Interviewer: The target is a SnoaL-like domain-containing protein, with this sequence: MTTSEIATVLAWHDALNERDLDTLIQVSSGDIEFGDANGAGQGHAALREWASSLATTAAVPGRMYVRDGVVVAEEEDGKAAAFRVVHDHVTSVFRHDDLASALAATELGEEDVAG

The starting minibinder is: PSLEDFLEFLRVLLRDYADKFTPVAVALIRAYIRRMERHRAEYENPGSSYAKQKGAIARFVKKHSAGIPEAREVLDGMDDGEGFRRALERLRRQ

Predicted complex (target, then binder):
Amino acid sequence: MTTSEIATVLAWHDALNERDLDTLIQVSSGDIEFGDANGAGQGHAALREWASSLATTAAVPGRMYVRDGVVVAEEEDGKAAAFRVVHDHVTSVFRHDDLASALAATELGEEDVAG
Amino acid sequence: PSLEDFLEFLRVLLRDYADKFTPVAVALIRAYIRRMERHRAEYENPGSSYAKQKGAIARFVKKHSAGIPEAREVLDGMDDGEGFRRALERLRRQ
Repeated sequence: MTTSEIATVLAWHDALNERDLDTLIQVSSGDIEFGDANGAGQGHAALREWASSLATTAAVPGRMYVRDGVVVAEEEDGKAAAFRVVHDHVTSVFRHDDLASALAATELGEEDVAG
Repeated sequence: PSLEDFLEFLRVLLRDYADKFTPVAVALIRAYIRRMERHRAEYENPGSSYAKQKGAIARFVKKHSAGIPEAREVLDGMDDGEGFRRALERLRRQ
């Protein structure tokens, strides 16, 4: 198990929360897919626009689950985000309304709690 | 090692050895420092999922520290608090 997935997701969250768009782009692949149940975007330009438009509160990840390049990070208000990480870059992130939905979609479970 | 010793190790890496890491690696290490500072109590609780995350970044740093033998020596002491501190002191001497 490589451990860079956790740090990549943490840096991604930090960059978004601090509106450090240059770092956000650096830890995202050029074809990054991002979205939720309402819609999706792709690529650095769309990601930068989306990040610029957010009123960002510090959504610091809580518990994290990791297997084979997939990370589920628990977020505030019971929400969660599912990430795919390749070579220290996020290639996809999808937001879910709760942790159970994110874990089901990624087939991760309690045995995958980071470590 | 204690959480404070581990944090000091990472801070020394960013202060004195940043040029040995890619910008992405520096960002990842910095993000972990911030997380541990924000969640000290959780990281100090060995039963929490946060404690496992400390090990994850230690393995990441070990993989990327081939050009810094003193840093690898510190990481080899992760299970020995005195060994960790002594190796960290050697790393700080520059």

Designer: All structures and mutation effects here are inferred from computed predictions, not measured.

Interviewer: What does R34L do in the binder's second helix?

Designer: The modelled interface deteriorates, so the starting design remains the parent. Binder Arg34 forms a salt bridge with target Glu18, which leucine cannot make. That may explain the loss, but this candidate's placement is too uncertain to show new contacts.

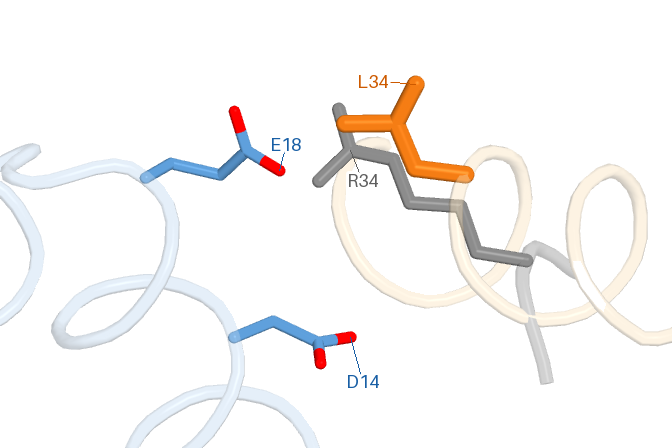
R34L is shown near target Asp14 and Glu18, with the old side chain gray, the new one orange and target residues blue. In every panel, a dashed line is a polar contact in that particular model; only those that persist from model to model count as bonds in the text.

Interviewer: And K52L, in the third helix?

Designer: It is predicted to diminish binding and is dropped. Binder Lys52 rests against Gly115, at the end of the target chain. Lysine may suit that polar terminus better than leucine, though the candidate has no reliable pose to confirm this.

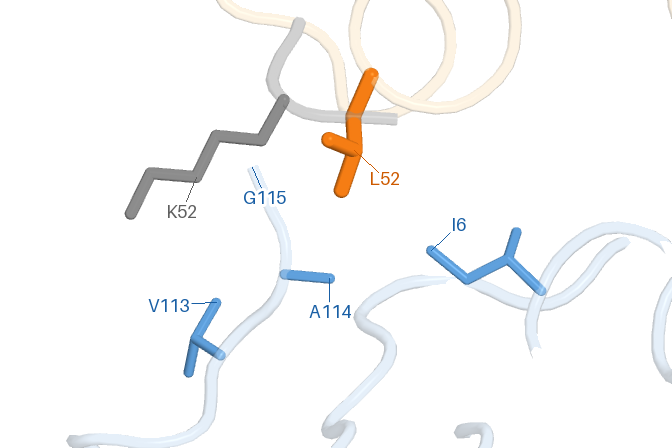
K52L is shown with target Ile6, Val113, Ala114 and Gly115.

Interviewer: What about Y32N, in the second helix?

Designer: The modelled interface improves, and this becomes the parent. Binder Tyr32 lies against Ile6, Ala7 and Leu10 on a target helix, whereas the smaller asparagine hydrogen-bonds to the Ala7 backbone. The binder also shifts: its Pro23 backbone bonds to target Gln26, and its Val24 meets target Val27 and His89. Some packing and the Arg34 salt bridge to target Glu18 disappear, so the new seating seems to outweigh them.

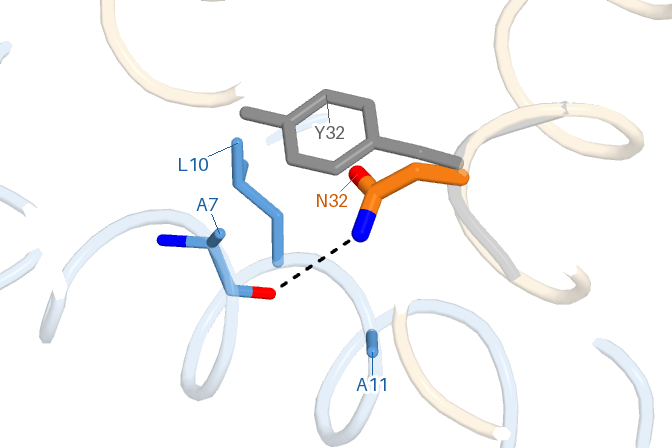
Y32N is shown with target Ala7, Leu10 and Ala11, the old binder laid onto the new pose.

Interviewer: How does R59A fare?

Designer: It brings a large predicted gain and is carried forward. In the binder's third helix, Arg59 hydrogen-bonds to target Thr3, while alanine sits against target Ser4. A small side chain may fit the start of this target helix more easily than a long, charged one.

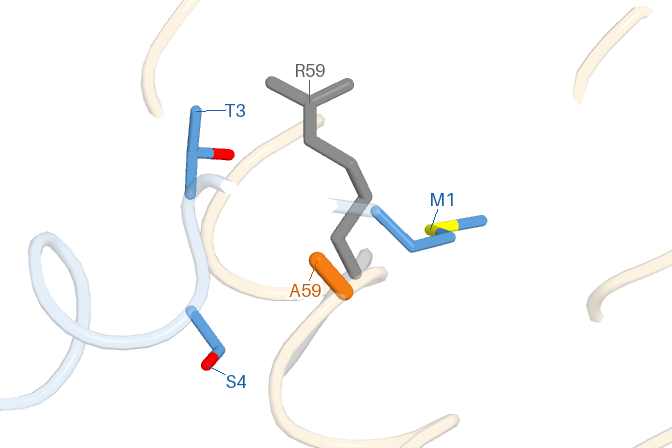
R59A is shown with target Met1, Thr3 and Ser4.

Interviewer: What happens with V24W, L28M and I57W together?

Designer: The modelled interface deteriorates sharply, and the parent stays. Binder Val24 contacts target Val27 and His89, binder Leu28 contacts target Thr8, Ala11 and Val27, and binder Ile57 just grazes target Ala7. The tryptophans may crowd the interface, but the candidate cannot be placed reliably, and no single mutation can be blamed.

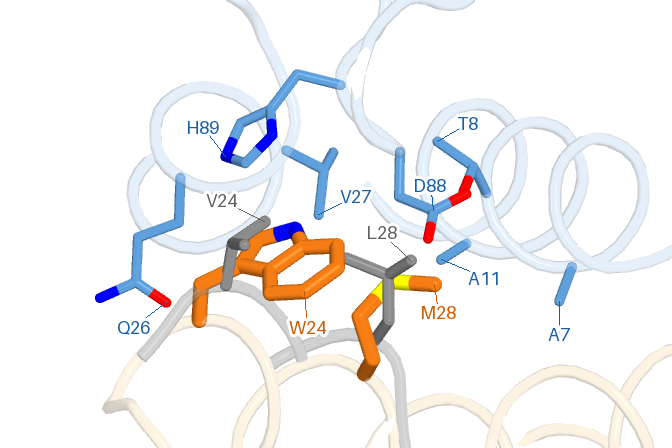
V24W and L28M are shown with target Thr8, Ala11, Val27 and His89.

Interviewer: And R35F, in the second helix?

Designer: That is a large predicted loss, so arginine stays. Binder Arg35 lies against target Leu10. Phenylalanine keeps that contact and adds target Pro61, but the binder shifts, losing its hydrogen bond to target Gln26 and its packing against target His89. The rigid ring may gain local contact at the expense of the overall fit.

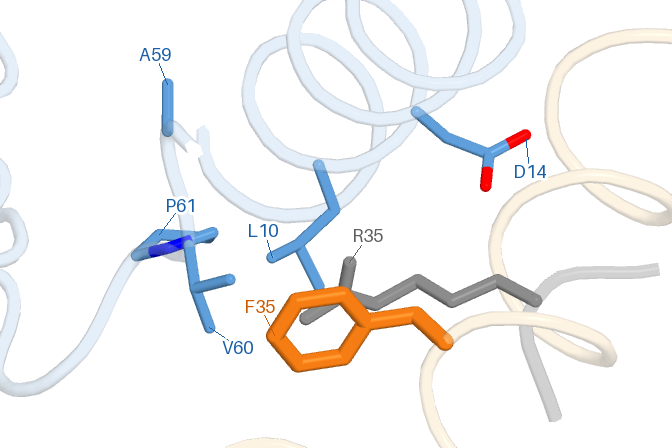
R35F is shown with target Leu10, Asp14, Val60 and Pro61.

Interviewer: What does N32M do?

Designer: It is predicted to diminish binding and is not kept. Methionine touches target Ala7, Leu10 and Ala11 but gives up the hydrogen bond to the Ala7 backbone. Elsewhere, binder Arg35 gains a salt bridge to target Asp14, and binder Phe60 leaves target Asp88. Since asparagine outperforms both tyrosine and methionine, a compact polar group seems to suit this position.

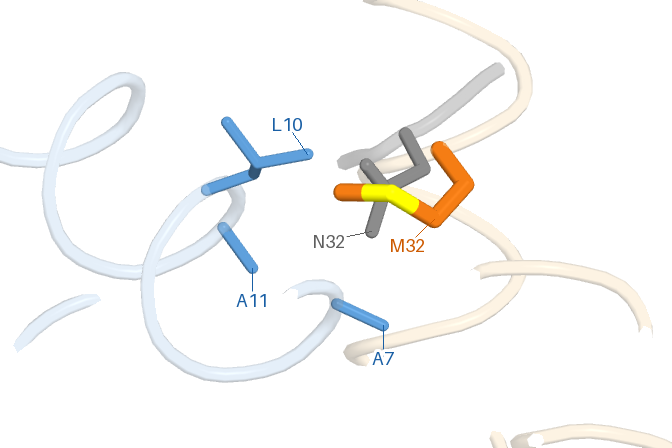
N32M is shown with target Ala7, Leu10 and Ala11.

Interviewer: How about L28I, Y50W and A56Y together?

Designer: They are predicted to boost binding, making this the new parent. Binder Ile28 keeps leucine's contacts and adds target Ala7 and Asp88. Binder Trp50 lies against target Pro61, where tyrosine meets the neighbouring Val60. Binder Tyr56 extends alanine's contact with target Ile6 to Thr3 and Ala114. The binder's Arg35 and Ser49 also gain hydrogen bonds to the target loop backbone, at Val60 and Pro61 respectively. Broader coverage plausibly helps, but the credit belongs to the set.

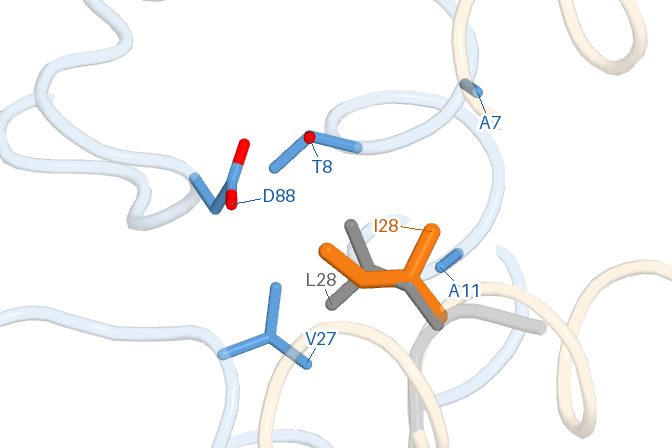
L28I is shown with target Ala7, Thr8, Ala11, Val27 and Asp88.

Interviewer: What does the charge reversal K63E do?

Designer: The modelled interface is about as good as before, and the parent stays. Binder Lys63 forms a salt bridge with target Asp88, while glutamate hydrogen-bonds to target Ser4. Binder His64 also gains packing against Asp88, so the new contacts may offset the lost charge pair.

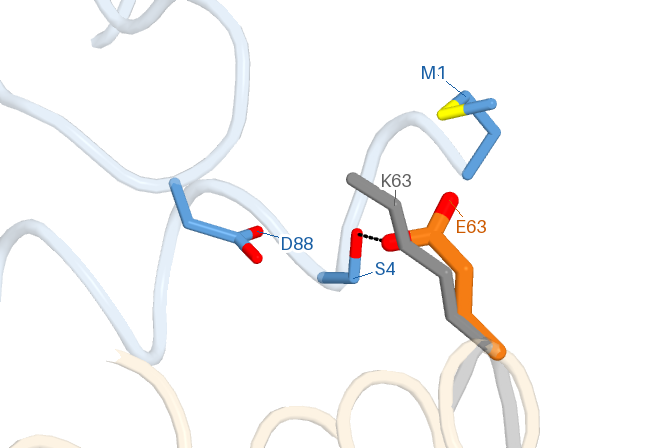
K63E is shown with target Met1, Ser4 and Asp88.

Interviewer: And Y56D?

Designer: Predicted binding hardly changes, so tyrosine remains. Its ring touches target Thr3, Ile6 and Ala114, whereas aspartate touches Thr2 and Ile6 and bonds to the Thr3 backbone. Some contacts lapse elsewhere, including the bond from binder Arg35 to target Val60. An aromatic ring appears optional here.

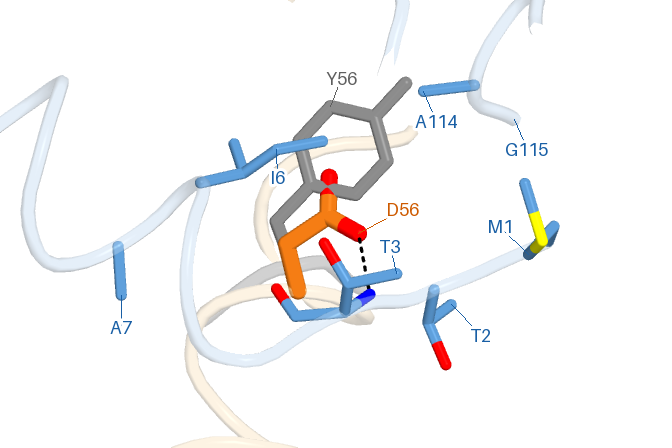
Y56D is shown with target Thr2, Thr3, Ile6 and Ala114.

Interviewer: What comes of V24M, K52T and F60Y?

Designer: A large predicted loss, and the set is discarded. Binder Met24 keeps valine's contacts and adds target Asp88, while binder Tyr60 keeps target Ser4 and Ala7 but loses Asp88. Binder Thr52, like the lysine in this parent, only brushes the target's tail. These modest differences neither explain the size of the loss nor single out a mutation.

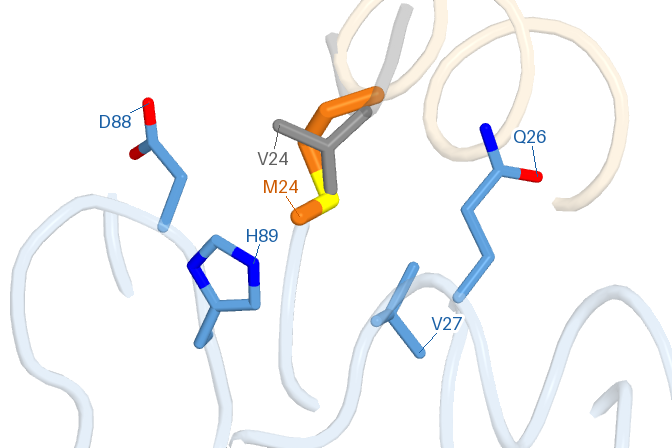
V24M is shown with target Gln26, Val27, Asp88 and His89.

Interviewer: What about R38E, in the second helix?

Designer: There is no clear predicted gain or loss, and the parent stands. Binder Arg38 forms salt bridges with target Asp14 and Glu18, while glutamate puts a like charge beside Glu18. That should be unfavorable, but binder Arg34 now pairs with target Asp14 and touches Glu18 and Asp20, which may compensate.

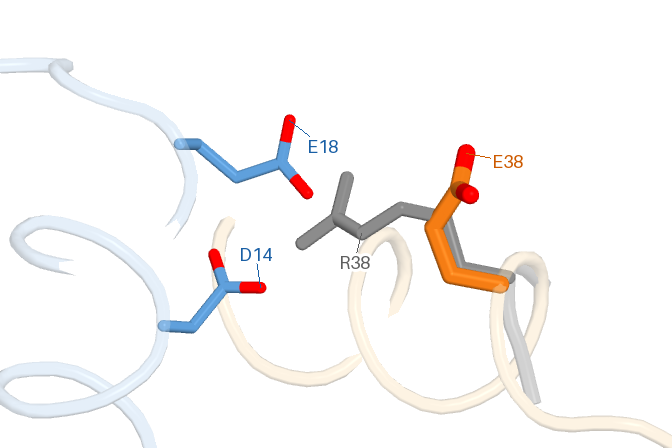
R38E is shown with target Asp14 and Glu18.

Interviewer: How do Q53R, F60S and G83E fare together?

Designer: The modelled interface deteriorates greatly, so none is kept. Binder Arg53 retains glutamine's contact with target Leu10 and adds bonds to the target backbone at Pro61, Gly62 and Gly115. Binder Ser60 keeps target Ser4 but loses Ala7 and Asp88, and binder position 83 makes no lasting contact either way. Hydrogen bonds to target Gln26 and Val60 also disappear. Losing the phenylalanine's packing could matter, but its effect is not isolated.

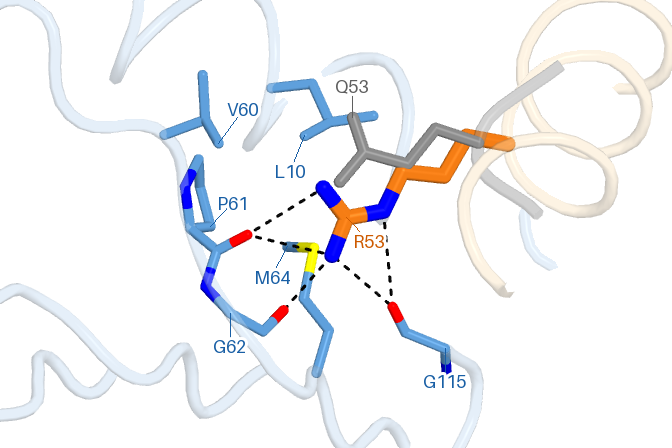
Q53R is shown with target Leu10, Pro61, Gly62 and Gly115.

Interviewer: And R38Q?

Designer: Predicted binding stays level, and the parent is unchanged. Glutamine replaces arginine's salt bridges with a hydrogen bond to target Glu18. Binder Arg34 again pairs with target Asp14, suggesting that the neighbouring arginines can cover for each other.

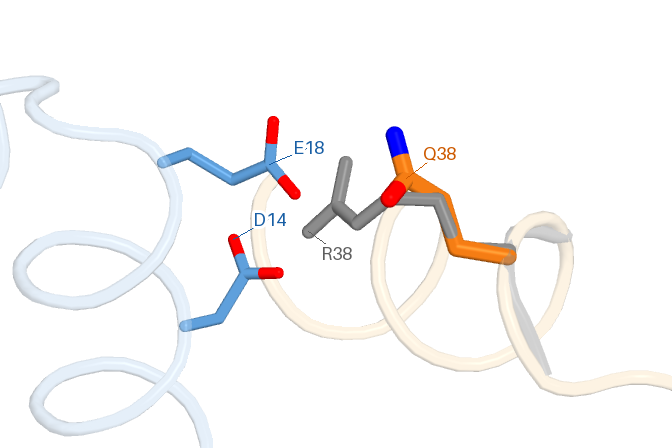
R38Q is shown with target Asp14 and Glu18.

Interviewer: What does the reversion W50Y do?

Designer: It leaves the modelled interface about equally good, and tryptophan stays. Binder Trp50 rests on target Pro61, while tyrosine only skims target Ala59 and Val60. The earlier combined gain therefore seems not to depend on tryptophan.

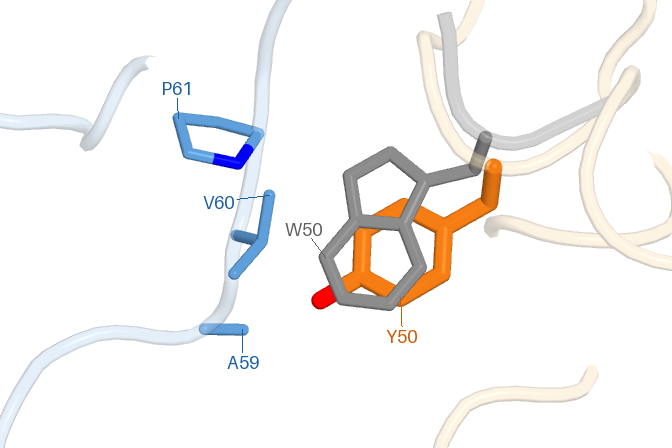
W50Y is shown with target Ala59, Val60 and Pro61.

Interviewer: What about I28E, A59T and H64N?

Designer: Together they give a predicted loss and are dropped. Binder Glu28 hydrogen-bonds to target Thr8 but loses isoleucine's contacts with Ala7 and Asp88. Binder Thr59 keeps target Ser4 and adds a bond to Thr3. Binder Asn64 scarcely reaches target Asp88, to which histidine hydrogen-bonds. Placing a charge against the target's nonpolar Ala11 and Val27 may be costly, though any of these mutations could contribute.

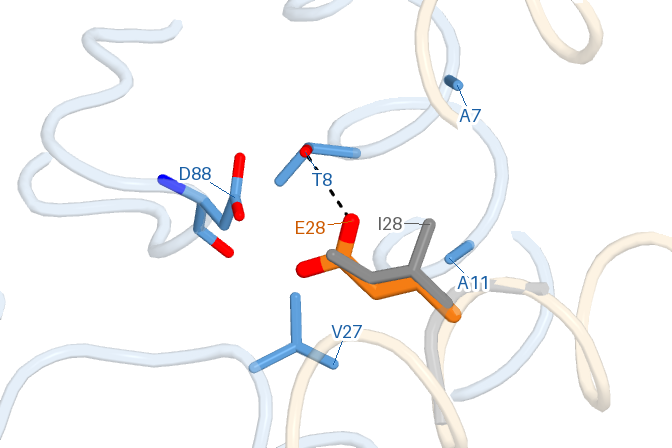
I28E is shown with target Ala7, Thr8, Ala11, Val27 and Asp88.

Interviewer: How does R38H fare?

Designer: It is neutral for predicted binding, so arginine remains. Histidine trades the salt bridges for a hydrogen bond to target Glu18, and binder Arg34 once more engages target Asp14 and Glu18. The same compensation may be at work.

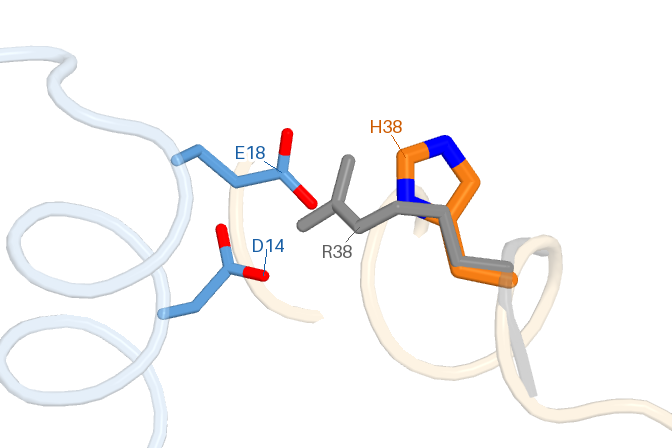
R38H is shown with target Asp14 and Glu18.

Interviewer: And Q53Y, in the third helix?

Designer: The modelled interface neither improves nor deteriorates appreciably, and the parent stays. Tyrosine keeps glutamine's contact with target Leu10, reaches target Met64 and bonds to the target backbone at Gly62. However, binder Arg35 and Ser49 lose their bonds to that same loop, so the changes may cancel.

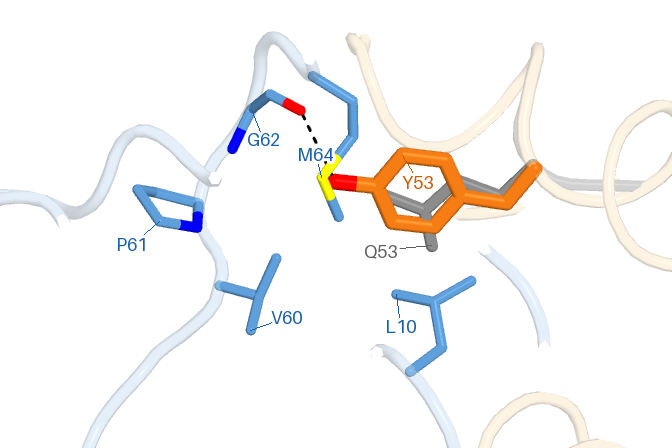
Q53Y is shown with target Leu10, Val60, Pro61, Gly62 and Met64.

Interviewer: Which design comes out best overall?

Designer: The one carrying L28I, Y32N, Y50W, A56Y and R59A. It shows a large predicted gain over the start, with a confidently modelled interface. Its sequence is: PSLEDFLEFLRVLLRDYADKFTPVAVAIIRANIRRMERHRAEYENPGSSWAKQKGYIAAFVKKHSAGIPEAREVLDGMDDGEGFRRALERLRRQ

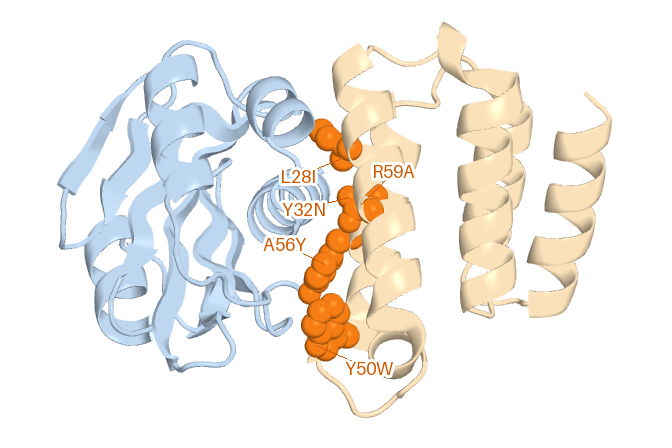
The final complex is shown with the target pale blue, the binder pale orange and side chains that differ from the start as orange spheres.

Interviewer: What does this target want from a binder?

Designer: The predictions favor a close fit of the binder's second and third helices around the target helix bearing Ser4, Ala7 and Ala11. The clearest preferences are a compact polar residue at binder position 32, where asparagine bonds to the target backbone, and a small one at 59. Arginine is strongly preferred to phenylalanine at 35.

Nonpolar packing from binder Val24, Ile28 and Phe60 also appears to carry the interface, though that evidence comes from combined mutations. An arginine at binder position 34 or 38 seems to suit the target's acidic Asp14 and Glu18. Binder positions 38, 50, 53, 56 and 63 tolerate the single substitutions tried.

The predictions argue against large hydrophobic residues at binder position 32, arginine at 59 and, at least in the starting design, leucine at 34 or 52. More tentatively, they disfavor extra bulk at 24, a charge at 28 and replacing Phe60. They favor preserving the overall fit, since added local contacts often bring no predicted gain when others are lost.